Scientist: The target is HigA, an addiction module antidote protein from Capnocytophaga: MARKKLTPFIATTPGEVLKDELIERGLTVTELSSFMGIAPSYIDDIINAKNSIDASIALSLEKALEIPAIFWLNLQSQYDLDSRNIKQKQSIEERDLVLCE

The starting binder is a nanobody: EVQLVESGGGLVQAGESLRLSCAASGSISKIYIAGWYRQPPGKQREGVAAILSRGKTNYAESVKGRFAISKANAKNTVYLQMNSLRPEDTAVYYCKVNAGADQYWGQGTQVTVSS

The predicted pose of the binder on its target:
Amino acid sequence: MARKKLTPFIATTPGEVLKDELIERGLTVTELSSFMGIAPSYIDDIINAKNSIDASIALSLEKALEIPAIFWLNLQSQYDLDSRNIKQKQSIEERDLVLCE
Amino acid sequence: EVQLVESGGGLVQAGESLRLSCAASGSISKIYIAGWYRQPPGKQREGVAAILSRGKTNYAESVKGRFAISKANAKNTVYLQMNSLRPEDTAVYYCKVNAGADQYWGQGTQVTVSS
């Protein structure tokens, strides 16, 4: 049985929300990172879903953007759940395809 | 108190369409993201579609090309147009909204697609 190409994950990330907020405020990654005292690459990694938002980052985002830390942590938690559920669904589908041979 | 009121679910035949609506009642802050999740019988809730404040949309691969999410900002309402429905789309559909500091879930609306 040939393995079919797995569909890319498309759950909404906290980084997508952060990117939209920066655009709406006219803020660059460089300006935000300077305010937060972190490297711009760290913010880029959040935007690209390479880094998670932990409590420290969430508090810094609250200070910088006046959006409560719990908002960011809730988005991160939902993304983590969605990611796990998608991986479980893909794993079951691969197992079912093998069993159908 | 903000409540999400879902409507538009029902029983349909495969290949037909349904349009779900989710309206926020009460005073709601800026909506950063809104979307739909679904829970098929005996399975975990899964993401279906989302729309961000600037209009970017994300879809589960299983619904791309068949479902379309949209919003009417003036009405604080989110829509899910579901075309070419299949029996595997049968689920309770939940609206979810992130607004202000809070996240809100609707109570769910049943969509049943018979073959």

Where does it sit?

Colleague: On a mostly helical site with acidic side chains, hydrophobic patches and adjoining loops. Every structure and binding outcome here is computed rather than measured. Numbering is sequential along each chain, without an antibody scheme.

Scientist: Arg54 in CDR2 lies against the target's Asp20, Ile23 and Glu24. Is Arg54 to Asn favourable?

Colleague: No, it is predicted to be very unfavourable. No reliable pose emerges. Asparagine probably lacks the reach and charge that suit this acidic patch.

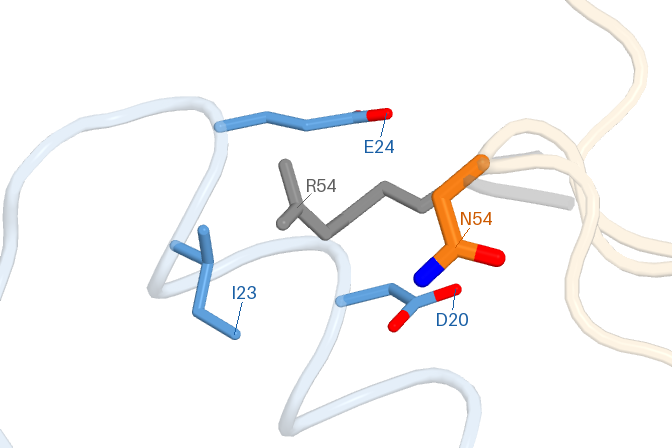
Arg54 (gray) to Asn (orange), overlaid on the parent's pose, with target Asp20, Ile23 and Glu24 (blue). These views use one predicted model apiece and draw its polar contacts as dashes; the description keeps to bonds found in a majority of the models.

Scientist: Tyr59 in CDR2 grazes target Ile10. Is the Tyr59 to Leu variant stronger or weaker?

Colleague: Stronger in the prediction, so it becomes the parent, the design that further changes build on. Leucine only brushes target Phe9 and Ile10, which hardly explains the gain.

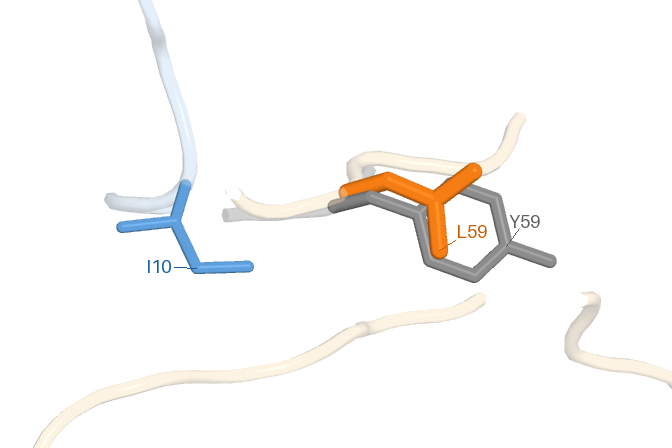
Tyr59 to Leu, beside target Ile10.

Scientist: Tyr32 in CDR1 rests on target Val17, Ile67 and Phe71. Does Tyr32 to Thr impair binding?

Colleague: Yes, predicted binding is severely impaired, with no dependable pose. Threonine is probably too small to cover this hydrophobic patch.

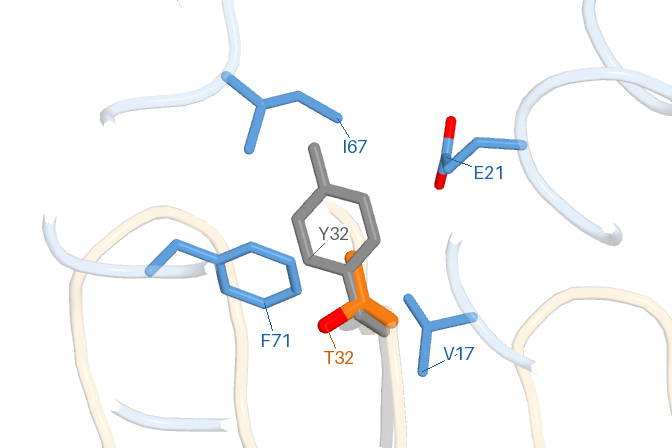
Tyr32 to Thr, with target Val17, Ile67 and Phe71.

Scientist: Ile33 in CDR1 touches target Thr12 and Val17, Leu52 in CDR2 meets Thr12 and Glu16, and Lys96 in CDR3 skims Gln78. What comes of combining Ile33 to Leu, Leu52 to Asn and Lys96 to Asp?

Colleague: A large predicted reduction, and no convincing pose. Lost hydrophobic contact or added negative charge could contribute, but their effects cannot be separated.

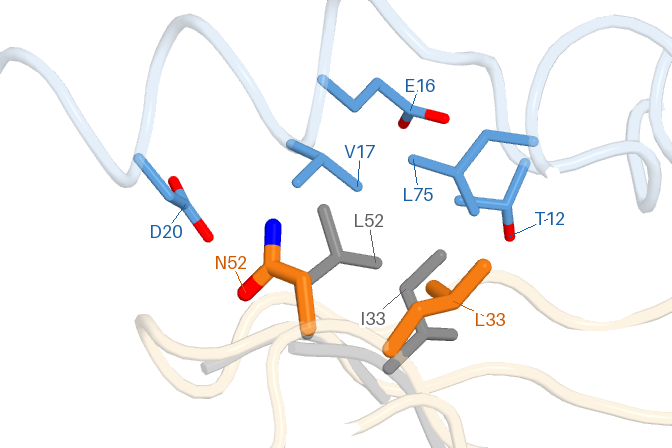
Leu52 to Asn and Ile33 to Leu, overlaid on the parent's pose near target Thr12, Glu16 and Val17.

Scientist: Back at the ring on target Val17, Ile67 and Phe71, is Tyr32 to Glu favourable?

Colleague: No, it is modelled as unfavourable. Glutamate keeps only Phe71, and binder Lys30 loses its salt bridge to target Glu21. A carboxylate likely suits this greasy, acid-bordered patch poorly.

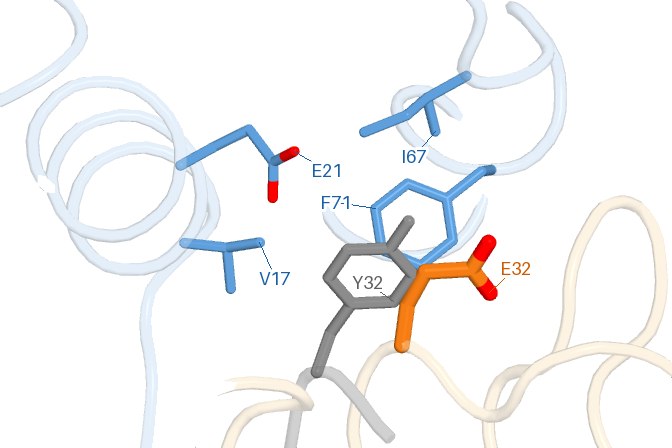
Tyr32 to Glu, with target Val17, Glu21 and Phe71.

Scientist: Binder Leu52 touches target Thr12 and Glu16. Asn58 in CDR2 hydrogen-bonds to both and touches Phe9, while binder Lys96 grazes Gln78. Is a variant with Leu52 to His, Asn58 to Tyr and Lys96 to His stronger or weaker?

Colleague: Much weaker, as computed, and its placement is uncertain. Disrupting Asn58's hydrogen bonds may matter, though no single change can be blamed.

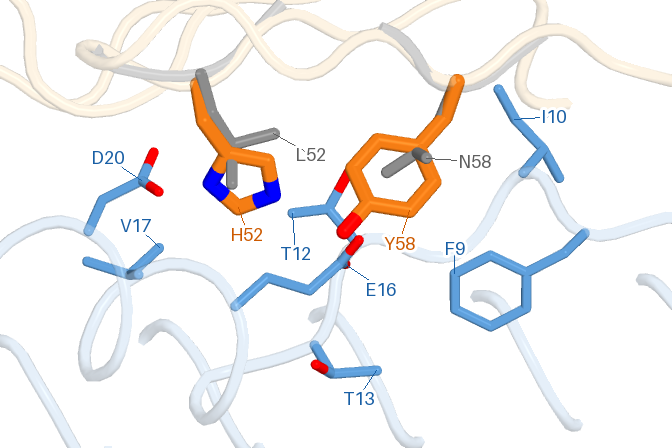
Asn58 to Tyr and Leu52 to His, overlaid on the parent's pose near target Phe9, Thr12 and Glu16.

Scientist: Does Ile33 to Thr, at the contact with target Thr12 and Val17, impair binding?

Colleague: Yes, predicted binding suffers. Threonine keeps Thr12 but loses Val17, and hydrogen bonds from binder Ser53 to target Glu24 and binder Asn58 to Thr12 disappear. Val17 probably prefers a nonpolar partner.

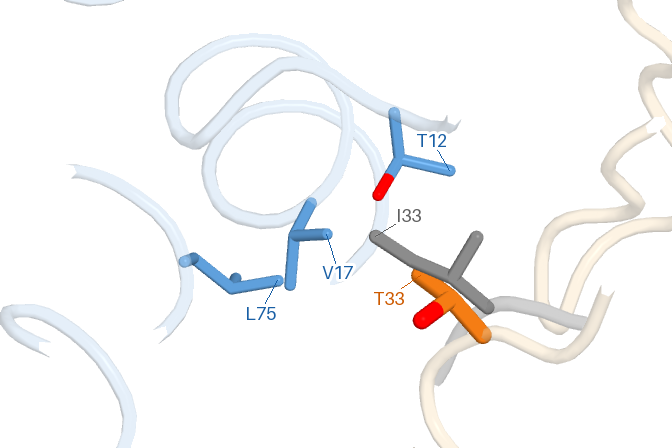
Ile33 to Thr, with target Thr12, Val17 and Leu75.

Scientist: Leu52 sits against target Thr12 and Glu16. What is the outcome of Leu52 to Tyr?

Colleague: A large predicted improvement, making this the parent. Tyrosine keeps both contacts, adds target Val17 and hydrogen-bonds to the backbone of Thr13. The ring likely fills space while its hydroxyl anchors it, apparently outweighing lost framework bonds to target Asp82 and Lys89.

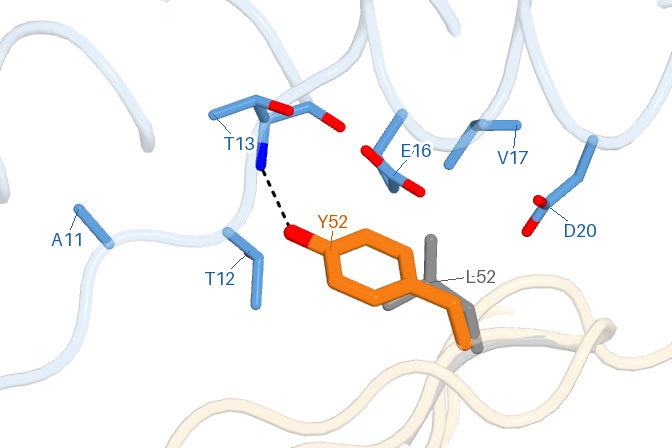
Leu52 to Tyr, with target Thr12, Thr13, Glu16 and Val17.

Scientist: Tyr32 now contacts target Glu21 as well as Val17, Ile67 and Phe71. Is Tyr32 to Asp favourable?

Colleague: No, it is expected to be strongly unfavourable. No trustworthy pose results, plausibly because aspartate removes the ring and brings negative charge near Glu21.

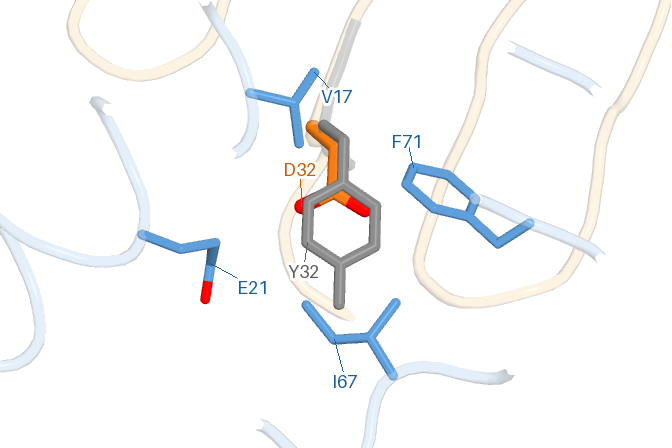
Tyr32 to Asp, overlaid on the parent's pose near target Val17, Glu21, Ile67 and Phe71.

Scientist: Against those same four residues, is Tyr32 to Trp stronger or weaker than the parent?

Colleague: Far weaker, by prediction. Tryptophan touches all four, but binder Ile33 loses target Leu75, and binder Ser53 and Arg54 lose contacts with Glu24. The larger ring may unsettle its neighbours.

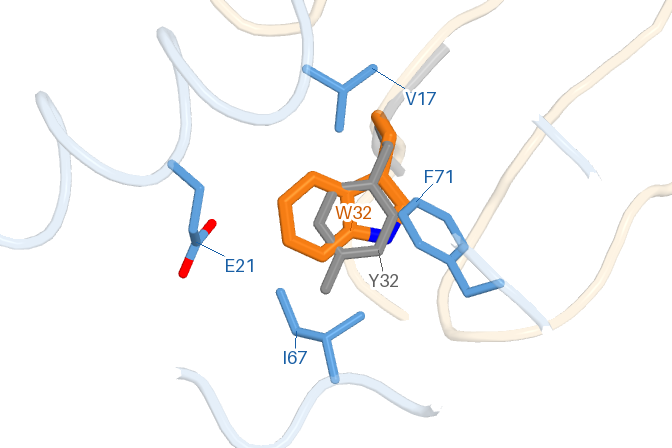
Tyr32 to Trp, with target Val17, Glu21, Ile67 and Phe71.

Scientist: Binder Tyr32 covers that patch, Tyr52 meets target Thr12, Thr13, Glu16 and Val17, and Arg54 meets target Asp20, Ile23 and Glu24. Do Tyr32 to Ile, Tyr52 to Asn and Arg54 to Lys together impair binding?

Colleague: Yes, modelled binding falls sharply, leaving no clear pose. Losing two rings is a plausible cause, and lysine's own effect is unknown.

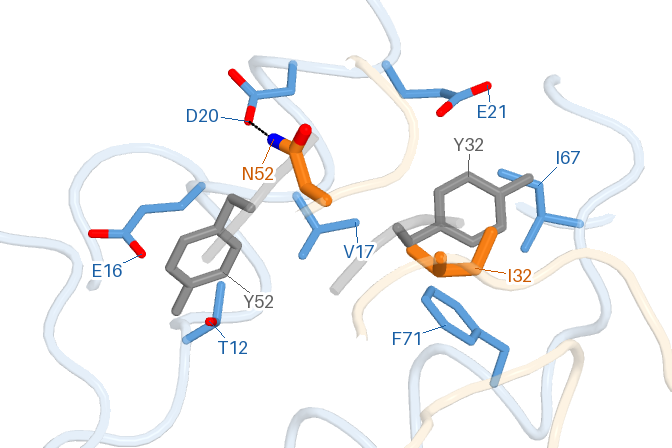
Tyr52 to Asn and Tyr32 to Ile, with target Glu16, Val17 and Phe71.

Scientist: Binder Ile33 touches target Thr12, Val17 and Leu75, Ser53 in CDR2 hydrogen-bonds to Asp20 and Glu24, and Asn98 in CDR3 brushes Phe71 and Leu75. What follows from Ile33 to Val, Ser53 to Arg and Asn98 to Phe?

Colleague: A predicted improvement, and all three pass into the parent. The pose shifts. Valine keeps Thr12 and Val17, arginine forms a salt bridge with Glu24, and phenylalanine lies across target Phe71, Asn74, Leu75 and Gln78. Framework Tyr37 also regains target Asp82. Charge pairing and broader packing may both help, but neither is isolated.

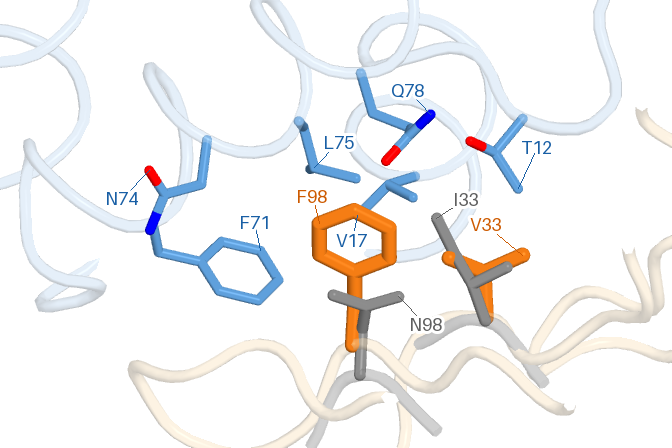
Ile33 to Val and Asn98 to Phe, with target Val17, Phe71, Leu75 and Gln78.

Scientist: Binder Val33 touches target Thr12 and Val17, Arg54 meets target Asp20 and Ile23, and Gln103 in CDR3 meets Asn74. Is combining Val33 to Leu, Arg54 to Tyr and Gln103 to Ser favourable?

Colleague: No, it is computed to be unfavourable. In a shifted pose, leucine adds target Leu75, tyrosine moves to Glu21 and Glu24, and serine finds no stable partner. Binder Lys30 loses its salt bridges to both glutamates, which may contribute.

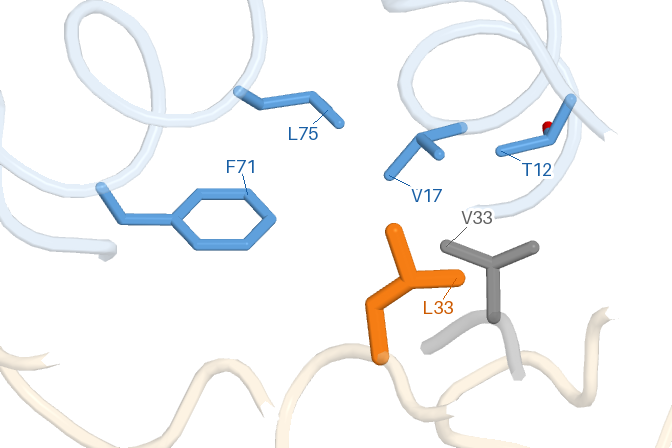
Val33 to Leu, with target Thr12, Val17 and Leu75.

Scientist: Ala101 in CDR3 rests on target Pro68. Is Ala101 to Ser stronger or weaker?

Colleague: Neither, it is predicted to be about on par, so alanine stays. Serine keeps the contact, and its hydroxyl seems to add little.

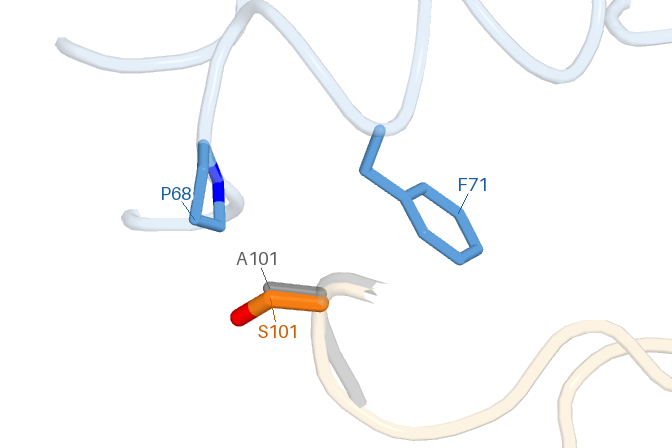
Ala101 to Ser, with target Pro68 and Phe71.

Scientist: Tyr52 now hydrogen-bonds to the target backbone at Ala11 and Thr13 and touches Glu16 and Val17. Does Tyr52 to His impair binding?

Colleague: Yes, greatly, in the prediction. Histidine touches target Thr12 and hydrogen-bonds to Glu16, but loses Val17 and both backbone bonds. It probably cannot match tyrosine's reach.

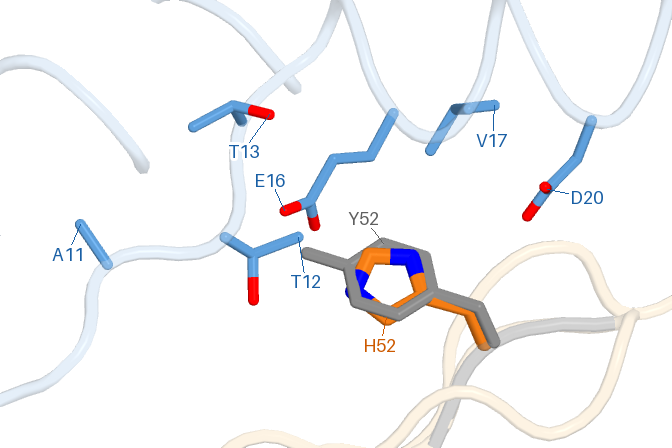
Tyr52 to His, with target Ala11, Thr13, Glu16 and Val17.

Scientist: Ala99 in CDR3 only just reaches target Phe71. What is the outcome of Ala99 to Phe?

Colleague: A large predicted reduction. The ring still only grazes Phe71. Binder Lys30 loses its salt bridge to target Glu24 while binder Arg53 gains one to Glu21, which does not explain so large a drop.

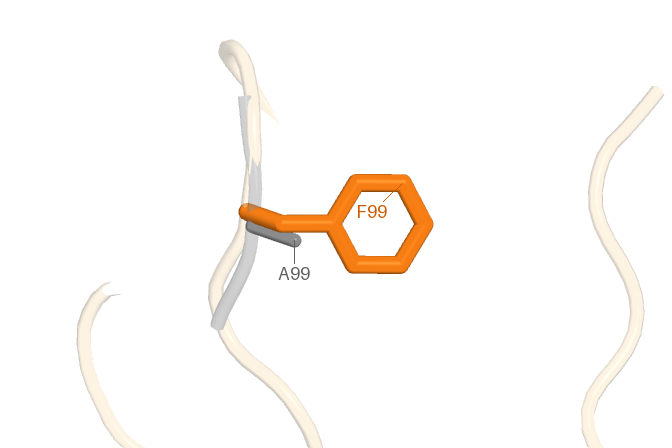
Ala99 to Phe, with no target residue close enough to draw.

Scientist: Which design is best overall?

Colleague: The one carrying Ile33 to Val, Leu52 to Tyr, Ser53 to Arg, Tyr59 to Leu and Asn98 to Phe. It is predicted to bind far better than the start, with a confidently modelled interface: EVQLVESGGGLVQAGESLRLSCAASGSISKIYVAGWYRQPPGKQREGVAAIYRRGKTNLAESVKGRFAISKANAKNTVYLQMNSLRPEDTAVYYCKVFAGADQYWGQGTQVTVSS

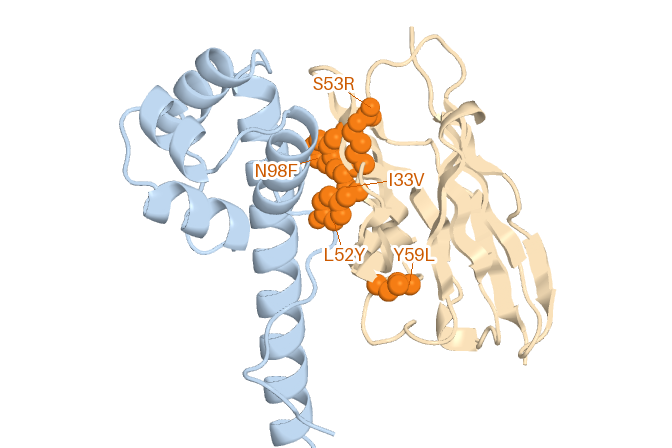
The final complex, with the target pale blue, the binder pale orange and changed side chains as orange spheres.

Scientist: What does this target want from a binder?

Colleague: The predictions favour two binder tyrosines: Tyr32 over target Val17, Ile67 and Phe71, and Tyr52 reaching the target's loop backbone. They favour a nonpolar residue at 33 and, for unclear reasons, leucine at 59. Positive side chains line the acidic helix, with binder Lys30, Arg53, Arg54 and Lys56 facing the stretch from target Glu16 to Glu24. Binder Phe98 covers the helix around target Leu75, although it was tried only together with Val33 and Arg53.

On the binder, the predictions argue against small, acidic or oversized replacements at 32, threonine at 33, histidine at 52, asparagine at 54 and phenylalanine at 99.